Engineer: The target is an AtpZ/AtpI family protein from an Armatimonadota bacterium: MAGGDYGWMRKAGIASSIGITMVASVLIGWYVGSWLDGKLGSSPWLMLVGTLLGVAAGFIEMANIARRLSGDE

The starting minibinder is: HDDEEEEEEELLELIEAALEEATRLHGVAEHVLGRIIDQVVRRAKENGASPDIIAFVRRILEMAEEPMDDAFVDVIEILEEEKAALA

Folding the sequences together gives this model.
């Protein structure tokens, strides 16, 4: 970027992405699952599944970010 | 080059602002995730889910807290190290 070494900026950005992605994935999964439970009368099952899928998605994204840190892309 | 002193002061100010924001976001993220865990557990109990299922889901959700918390701690440590390097 602006001429200095950007290692700290890249690391901070990547770590921020992990934290934000984990929360966002879980939040989205929980919200959608809860909403569908209300519409389908399947409470609490879609909430549980949605939230668990959110966690899984967050871990998968974290693994993808770790591969980027290794310099493969 | 010798003109970089002004840029270092601007970068230091940016880093301090980023530290403040990272601390605030960490608190918000922890609060949001904690609220989700509480709601999931509470709603599952109210709908008669077995204690074994509740414990499993709670454990999985609490596992998500660790990488989230570690990520924000890492951000803060990175920013603190860079601040110290510029001081």
């Amino acid at each position: 970027m602006a001429g200095g070494d950007y290692g700290w900026m890249r690391k901070a950005g990547i770590a921020s992405s992990i934290g934000i992605t984990m929360v966002a994935s879980v939040l989205i999964g929980w919200y959608v699952g809860s909403w569908l439970d209300g519409k389908l009368g399947s409470s609490p099952w879609l909430m549980l599944v949605g939230t668990l899928l959110g966690v899984a998605a967050g871990f998968i994204e974290m693994a993808n970010i770790a591969r980027r840190l290794s310099g493969d892309e | 080059h010798d003109d970089e002193e002004e840029e270092e002061e601007e970068l230091l100010e940016l880093i301090e602002a980023a530290l403040e924001e990272a601390t605030r976001l960490h608190g918000v993220a922890e609060h949001v995730l904690g609220r989700i865990i509480d709601q999931v557990v509470r709603r599952a109990k109210e709908n008669g889910a077995s204690p074994d299922i509740i414990a499993f889901v709670r454990r999985i959700l609490e596992m998500a807290e660790e990488p989230m918390d570690d990520a924000f701690v890492d951000v803060i440590e990175i920013l603190e190290e860079e601040k110290a390097a510029l001081a």

Analyst: Every structure and change in binding here is a model's prediction, not a measurement.

Engineer: The first candidate is P67A/V75A. The binder's Pro67 rests against the target's Phe59 and Met62, and Val75 against its Ala15 and Ser16. What happens?

Analyst: Predicted binding is much stronger, and both mutations are kept. Ala67 retains proline's partners, while Ala75 adds the target's Ala12, though the binder's Asn47 loses its hydrogen bond to target Ser43. Alanine may ease a helix strained by proline and let it sit closer, but neither mutation can take sole credit.

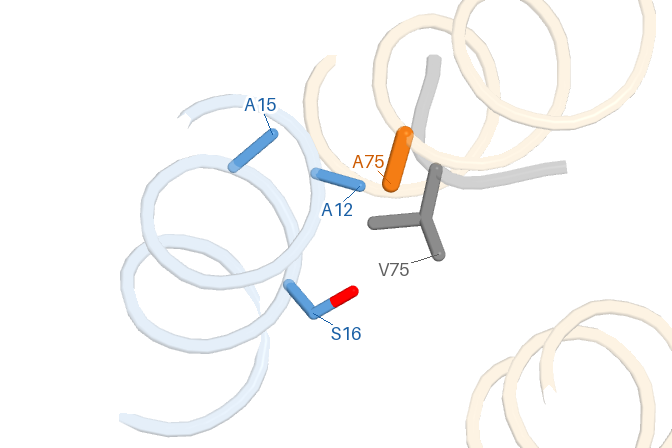
V75A beside target Ala12, Ala15 and Ser16, with the old side chain gray, the new one orange and target residues blue. Dashes in these pictures mark polar contacts in a single prediction; the text counts only contacts that most of the models share.

Engineer: What about L14K/A71P? Leu14, in the binder's first helix, grazes target Met9, and Ala71, in the second, meets target Ile18.

Analyst: This is a poorer predicted binder. Lys14 reaches target Trp8 and Pro71 stays against Ile18, but the binder's Ile36 and Val40 lose contacts around target Val26, Trp30 and Met47. Proline may distort the helix and disturb distant packing.

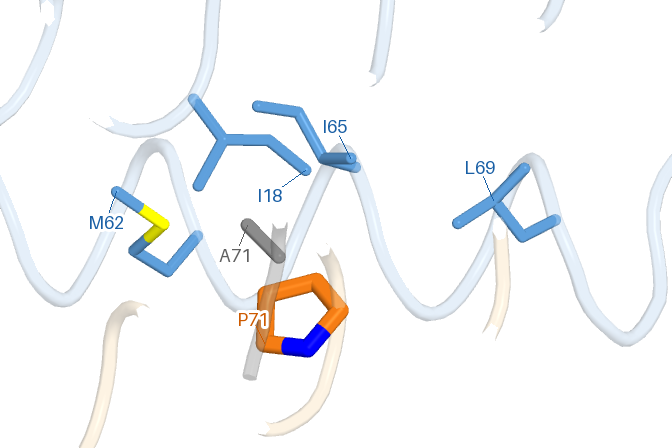
A71P near target Ile18, Met62, Ile65 and Leu69, with the old binder laid onto the new pose.

Engineer: And I78V? Ile78 lies against the target's Trp8, Lys11 and Ala12.

Analyst: Predicted binding is essentially unchanged, so isoleucine stays. Valine keeps the same partners, suggesting that the extra carbon is dispensable. A hydrogen bond from the binder's Glu82 to Trp8 disappears without evident cost.

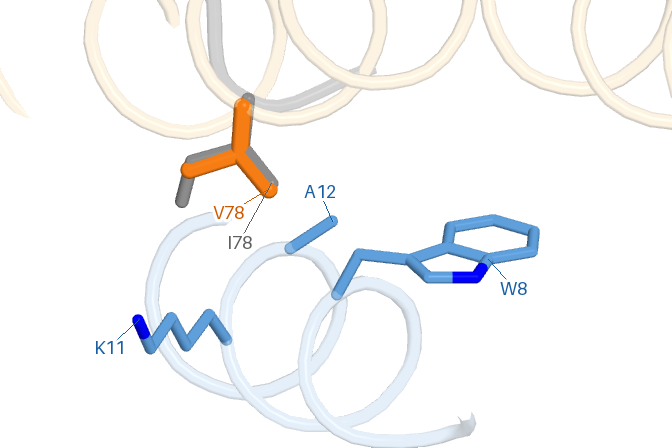
I78V beside target Trp8, Lys11 and Ala12.

Engineer: How does F72I/D74E fare? Phe72 covers the target's Ser16 and Gly19, while Asp74 only brushes its Ala15.

Analyst: Predicted binding is weaker. Ile72 keeps Gly19 but loses Ser16, and Glu74 has no lasting contact. Glycine leaves a flat patch on the target helix, which a ring may cover better than a branched side chain, though Glu74 could also contribute.

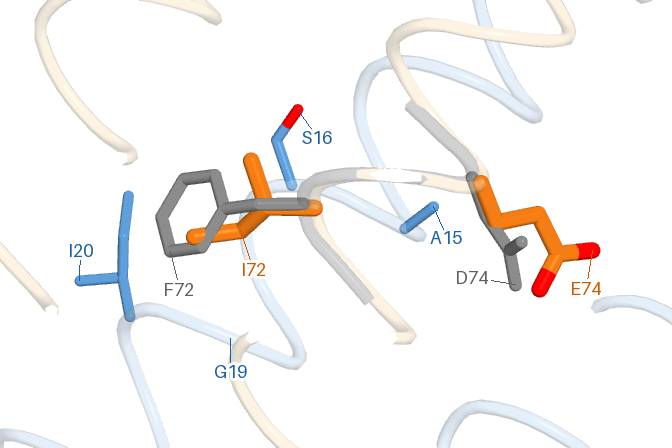
F72I/D74E near target Ala15, Ser16, Gly19 and Ile20.

Engineer: Next is A29R/M63D. Ala29 makes glancing contact with target Val23, as Met63 does with target Phe59.

Analyst: It is a far poorer predicted binder, and the model cannot place it reliably, so its contacts are unknown. Both mutations put charges beside hydrophobic surface, and arginine may also be too bulky. Either could be responsible.

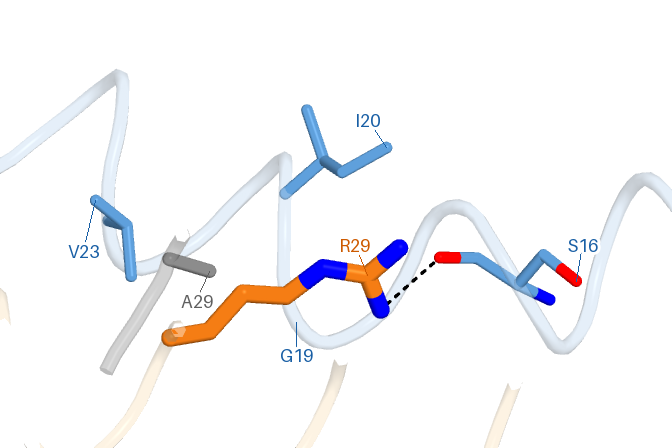
A29R near target Ser16, Gly19, Ile20 and Val23.

Engineer: What does M68L/D74I do? Met68 sits against the target's Gly19 and Met22, and Asp74 skims its Ala15.

Analyst: It weakens predicted binding. Leu68 keeps Gly19 but trades Met22 for target Val23, Ile74 settles against Ala15, and the Glu82 hydrogen bond to target Trp8 is lost. Flexible methionine may fit here better than leucine, although the pair leaves that unproven.

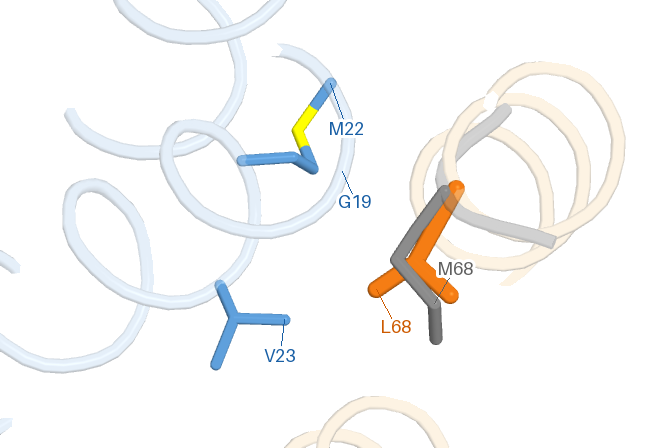
M68L beside target Gly19, Met22 and Val23.

Engineer: Take F56L/F72L. Phe56 just reaches target Leu52, and Phe72 spans target Ser16 and Gly19.

Analyst: Predicted binding is much weaker, with no trustworthy arrangement of the complex. Both replacements of Phe72 have now come with losses, which suggests that its ring matters, but each had a companion mutation. Phe56 might also support the binder's own fold.

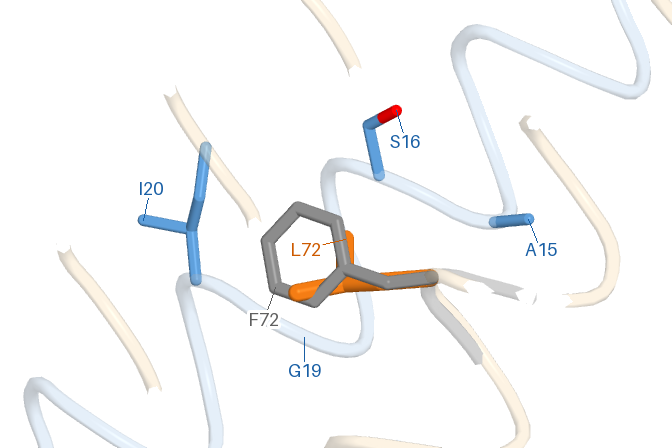
F72L near target Ala15, Ser16, Gly19 and Ile20.

Engineer: And A29G/A49V? Ala29 grazes target Val23, and Ala49, in the loop between the binder's helices, grazes target Pro44.

Analyst: This is a better predicted binder and becomes the best design so far. Val49 nestles against Pro44 and target Trp45, while Gly29 remains marginal. The binder's Leu33 gains Val23, and Arg43 hydrogen-bonds to target Ser43 as Asn47 leaves it. Valine plausibly fills a hydrophobic corner, and glycine may allow a closer approach, but their shares are unresolved.

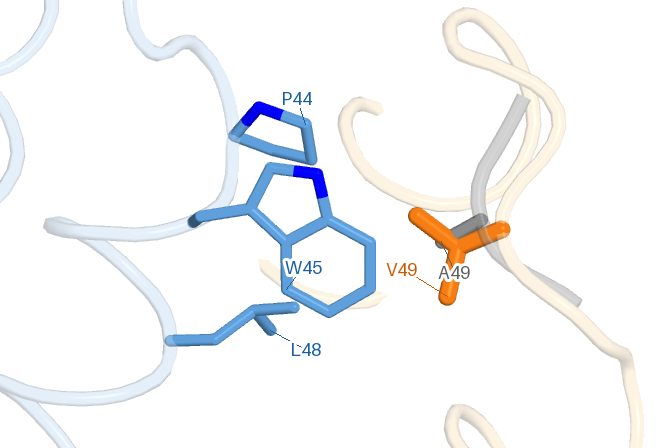
A49V beside target Pro44, Trp45 and Leu48.

Engineer: What about D74T alone? Asp74 still has only slight contact with target Ala15.

Analyst: Predicted binding holds level, and aspartate stays. Threonine makes fuller contact with Ala15, while the binder's Met68 loses target Val23. No replacement at 74 has come with a gain, so this position probably lies at the rim.

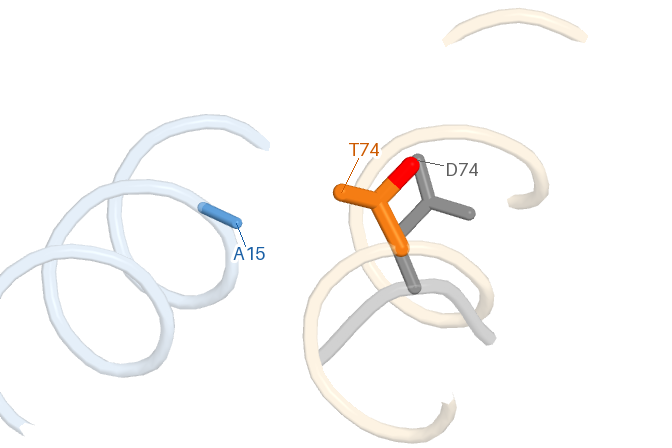
D74T beside target Ala15.

Engineer: Consider V57D/L61V. Val57 lies against the target's Leu48 and Leu52, and Leu61 against its Thr51.

Analyst: The result is a much poorer predicted binder. Asp57 remains against the leucines, while Val61 only skims Thr51 and target Val55. The binder's Phe72 also loses target Ser16 and Gly19. Burying a charge among leucines is probably costly, and shortening residue 61 may compound it.

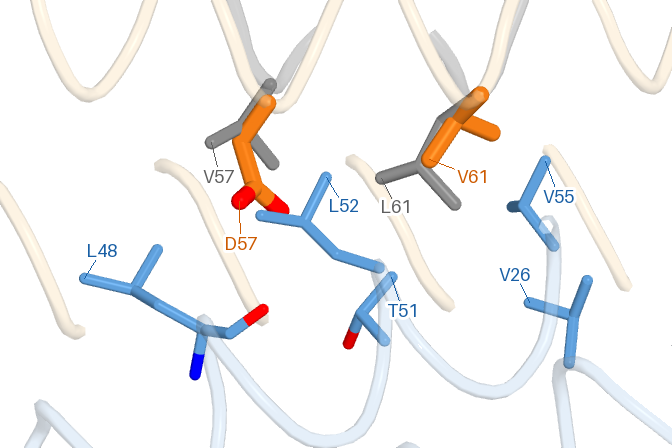
V57D/L61V near target Val26, Leu48, Thr51, Leu52 and Val55.

Engineer: How about I60N? Ile60 contacts the target's Leu52 and Val55.

Analyst: Predicted binding is stronger, making this the best design so far. Asn60 keeps Leu52 but gives up Val55, and the binder's Phe56 now rests against Leu52. Removing a branched side chain may let its neighbors settle, though the contacts don't clearly explain why a polar residue helps.

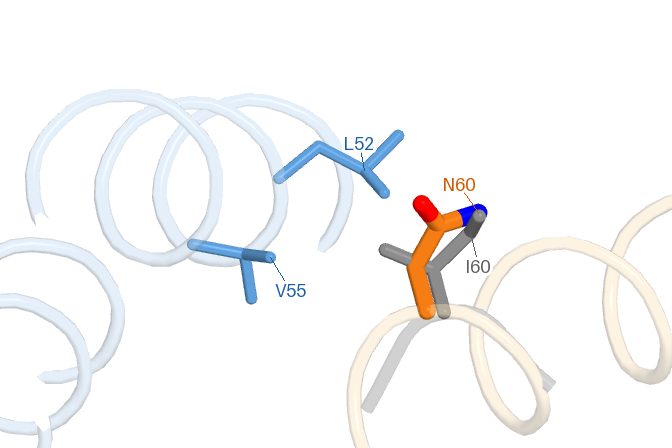
I60N beside target Leu52 and Val55.

Engineer: Next comes M63A/E77D. Met63 brushes target Phe59, and Glu77 has no consistent partner on the target.

Analyst: Predicted binding is about the same, and neither is kept. Ala63 meets Phe59, while Asp77 stays clear of the target. Methionine's length seems unnecessary at 63, so the earlier loss with Asp63 more likely reflects its charge or the accompanying Arg29.

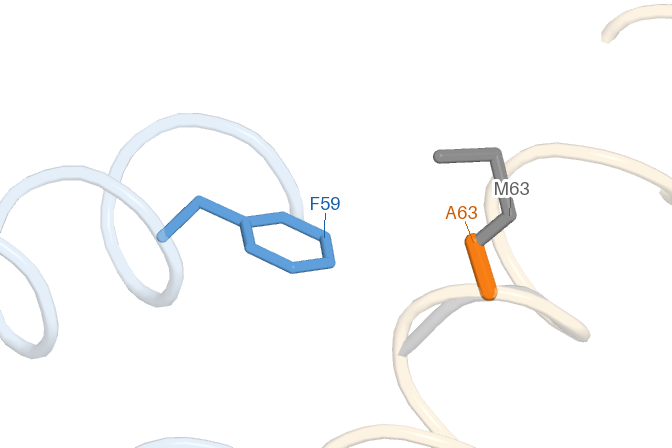
M63A beside target Phe59.

Engineer: What happens with L25Q/E82K? Leu25 leans on target Ile20, and Glu82 on target Trp8.

Analyst: This one is a poorer predicted binder. Gln25 hardly reaches Ile20, whereas Lys82 still lies against Trp8. The fading hydrophobic contact is a plausible cause, but the charge reversal could matter too.

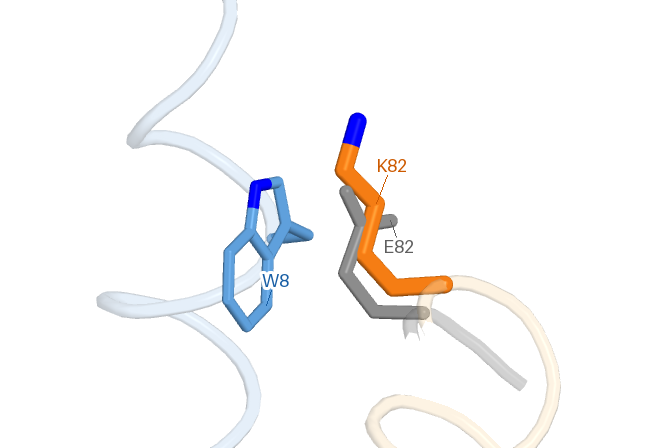
E82K beside target Trp8.

Engineer: And A71S/K83R? Ala71 touches target Ile18, while Lys83 makes no regular contact.

Analyst: There is no appreciable change in predicted binding, so both are left out. Ser71 keeps Ile18, Arg83 finds no partner, and the binder's Ala67 loses target Met62. Position 71 apparently accepts another small residue, even a polar one.

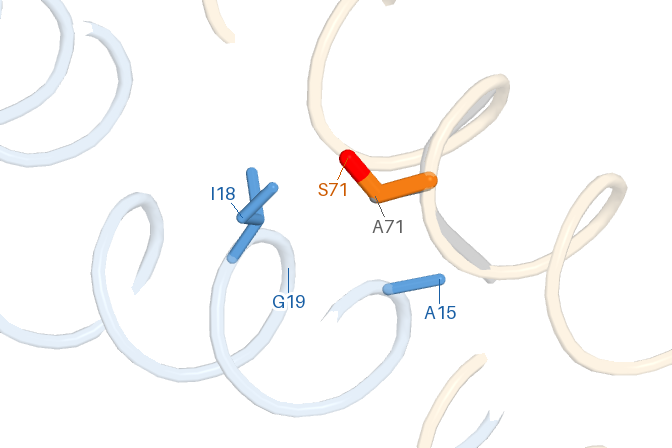
A71S near target Ala15, Ile18 and Gly19.

Engineer: What of L61G/A71L? Leu61 meets target Thr51, and Ala71 meets target Ile18.

Analyst: Predicted binding is far weaker. Leu71 reaches the target's Ile18, Met62, Ile65, Ala66 and Leu69, but Gly61 loses touch. The binder's Leu33, Val57 and Ala64 give up target Val23, Leu48 and Val55, respectively. Glycine may leave a cavity and loosen the helix, while leucine may shift the pose. New contacts evidently need not compensate for disrupted ones.

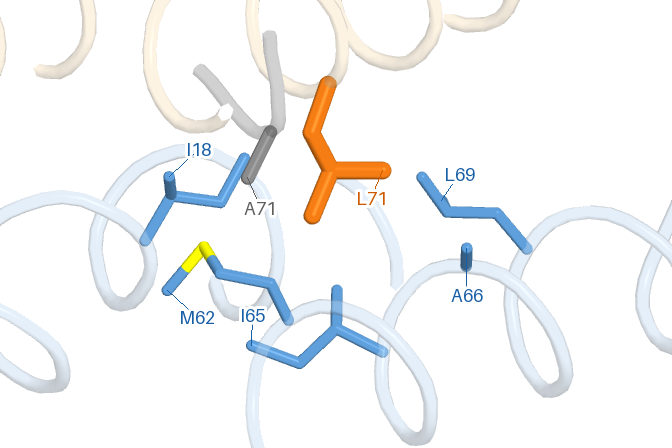
A71L near target Ile18, Met62, Ile65, Ala66 and Leu69, with the old binder laid onto the new pose.

Engineer: How does E20R do? Glu20, in the binder's first helix, has no stable contact with the target.

Analyst: Predicted binding stays much as it is, and glutamate remains. Arg20 makes no lasting contact either, so the charge here probably lies too far from the target to matter.

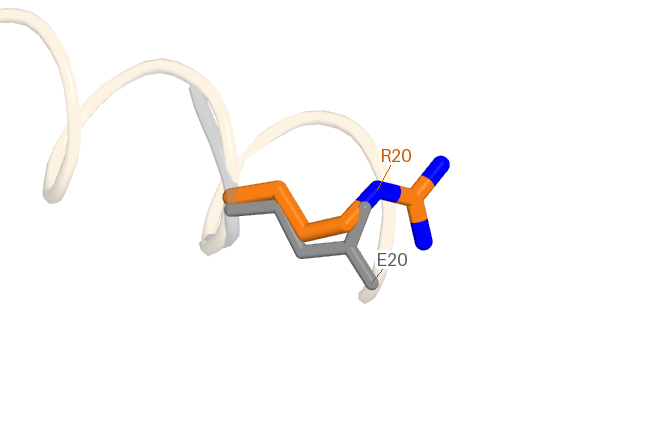
E20R, with no target residue close enough to draw.

Engineer: And V49F/A75V? Val49 sits against the target's Pro44, Trp45 and Leu48, and Ala75 against its Ala12, Ala15 and Ser16.

Analyst: The pair makes a poorer predicted binder. Phe49 keeps the same partners, but the binder's Ile53 loses Trp45. Both Val75 and the binder's Leu79 lose Ala12. Extra bulk may hold the helices apart, consistent with the earlier gain that included Ala75, though neither mutation is isolated.

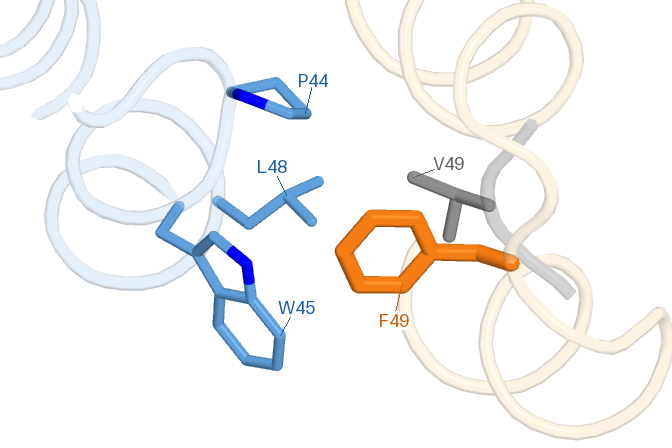
V49F beside target Pro44, Trp45 and Leu48.

Engineer: Which design comes out best overall?

Analyst: The one carrying A29G/A49V/I60N/P67A/V75A. Its predicted binding is much stronger than the starting design's, and its interface is modelled with confidence. Its sequence is: HDDEEEEEEELLELIEAALEEATRLHGVGEHVLGRIIDQVVRRAKENGVSPDIIAFVRRNLEMAEEAMDDAFVDAIEILEEEKAALA

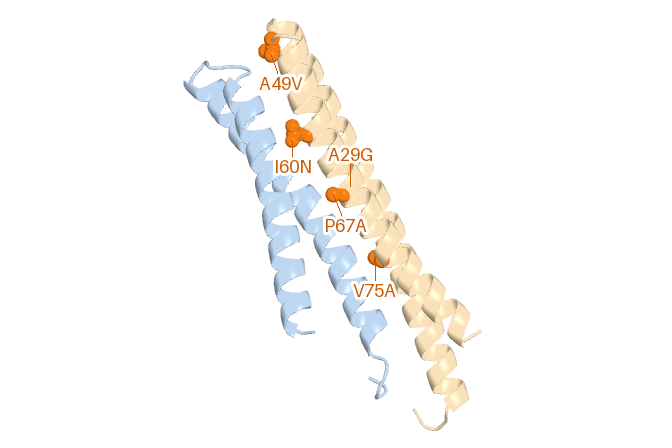
The final complex, with the target pale blue, the binder pale orange and side chains that differ from the start as orange spheres.

Engineer: What does this target want from a binder?

Analyst: The predictions favor a long, mostly hydrophobic face with carefully matched side-chain sizes. On the binder's first helix, Leu25, Val32, Leu33, Ile36 and Val40 cover the target's Ile20, Val23, Val26, Leu27, Trp30 and Met47. Leu11, Ile15, Ile78 and Leu79 gather around target Trp8. Of these, only 25 and 78 are varied, so the rest are supported by contacts alone.

The target's Pro44, Trp45, Leu48, Thr51 and Leu52 appear to suit medium hydrophobic residues such as the binder's Val49, Ile53, Val57 and Leu61. Target Gly19 seems to favor the ring of Phe72, with flexible Met68 alongside. Small residues look preferable at binder positions 29, 67, 71 and 75, where the helices probably approach closely. Asparagine beats isoleucine at 60, the only predicted gain traceable to a single mutation.

The predictions argue against charges facing hydrophobic patches, proline within the second helix, shortening Leu61 and adding bulk at tight spots, although these lessons all come from paired mutations. Changes away from the interface, at binder positions 20, 77 and 83, appear to offer little.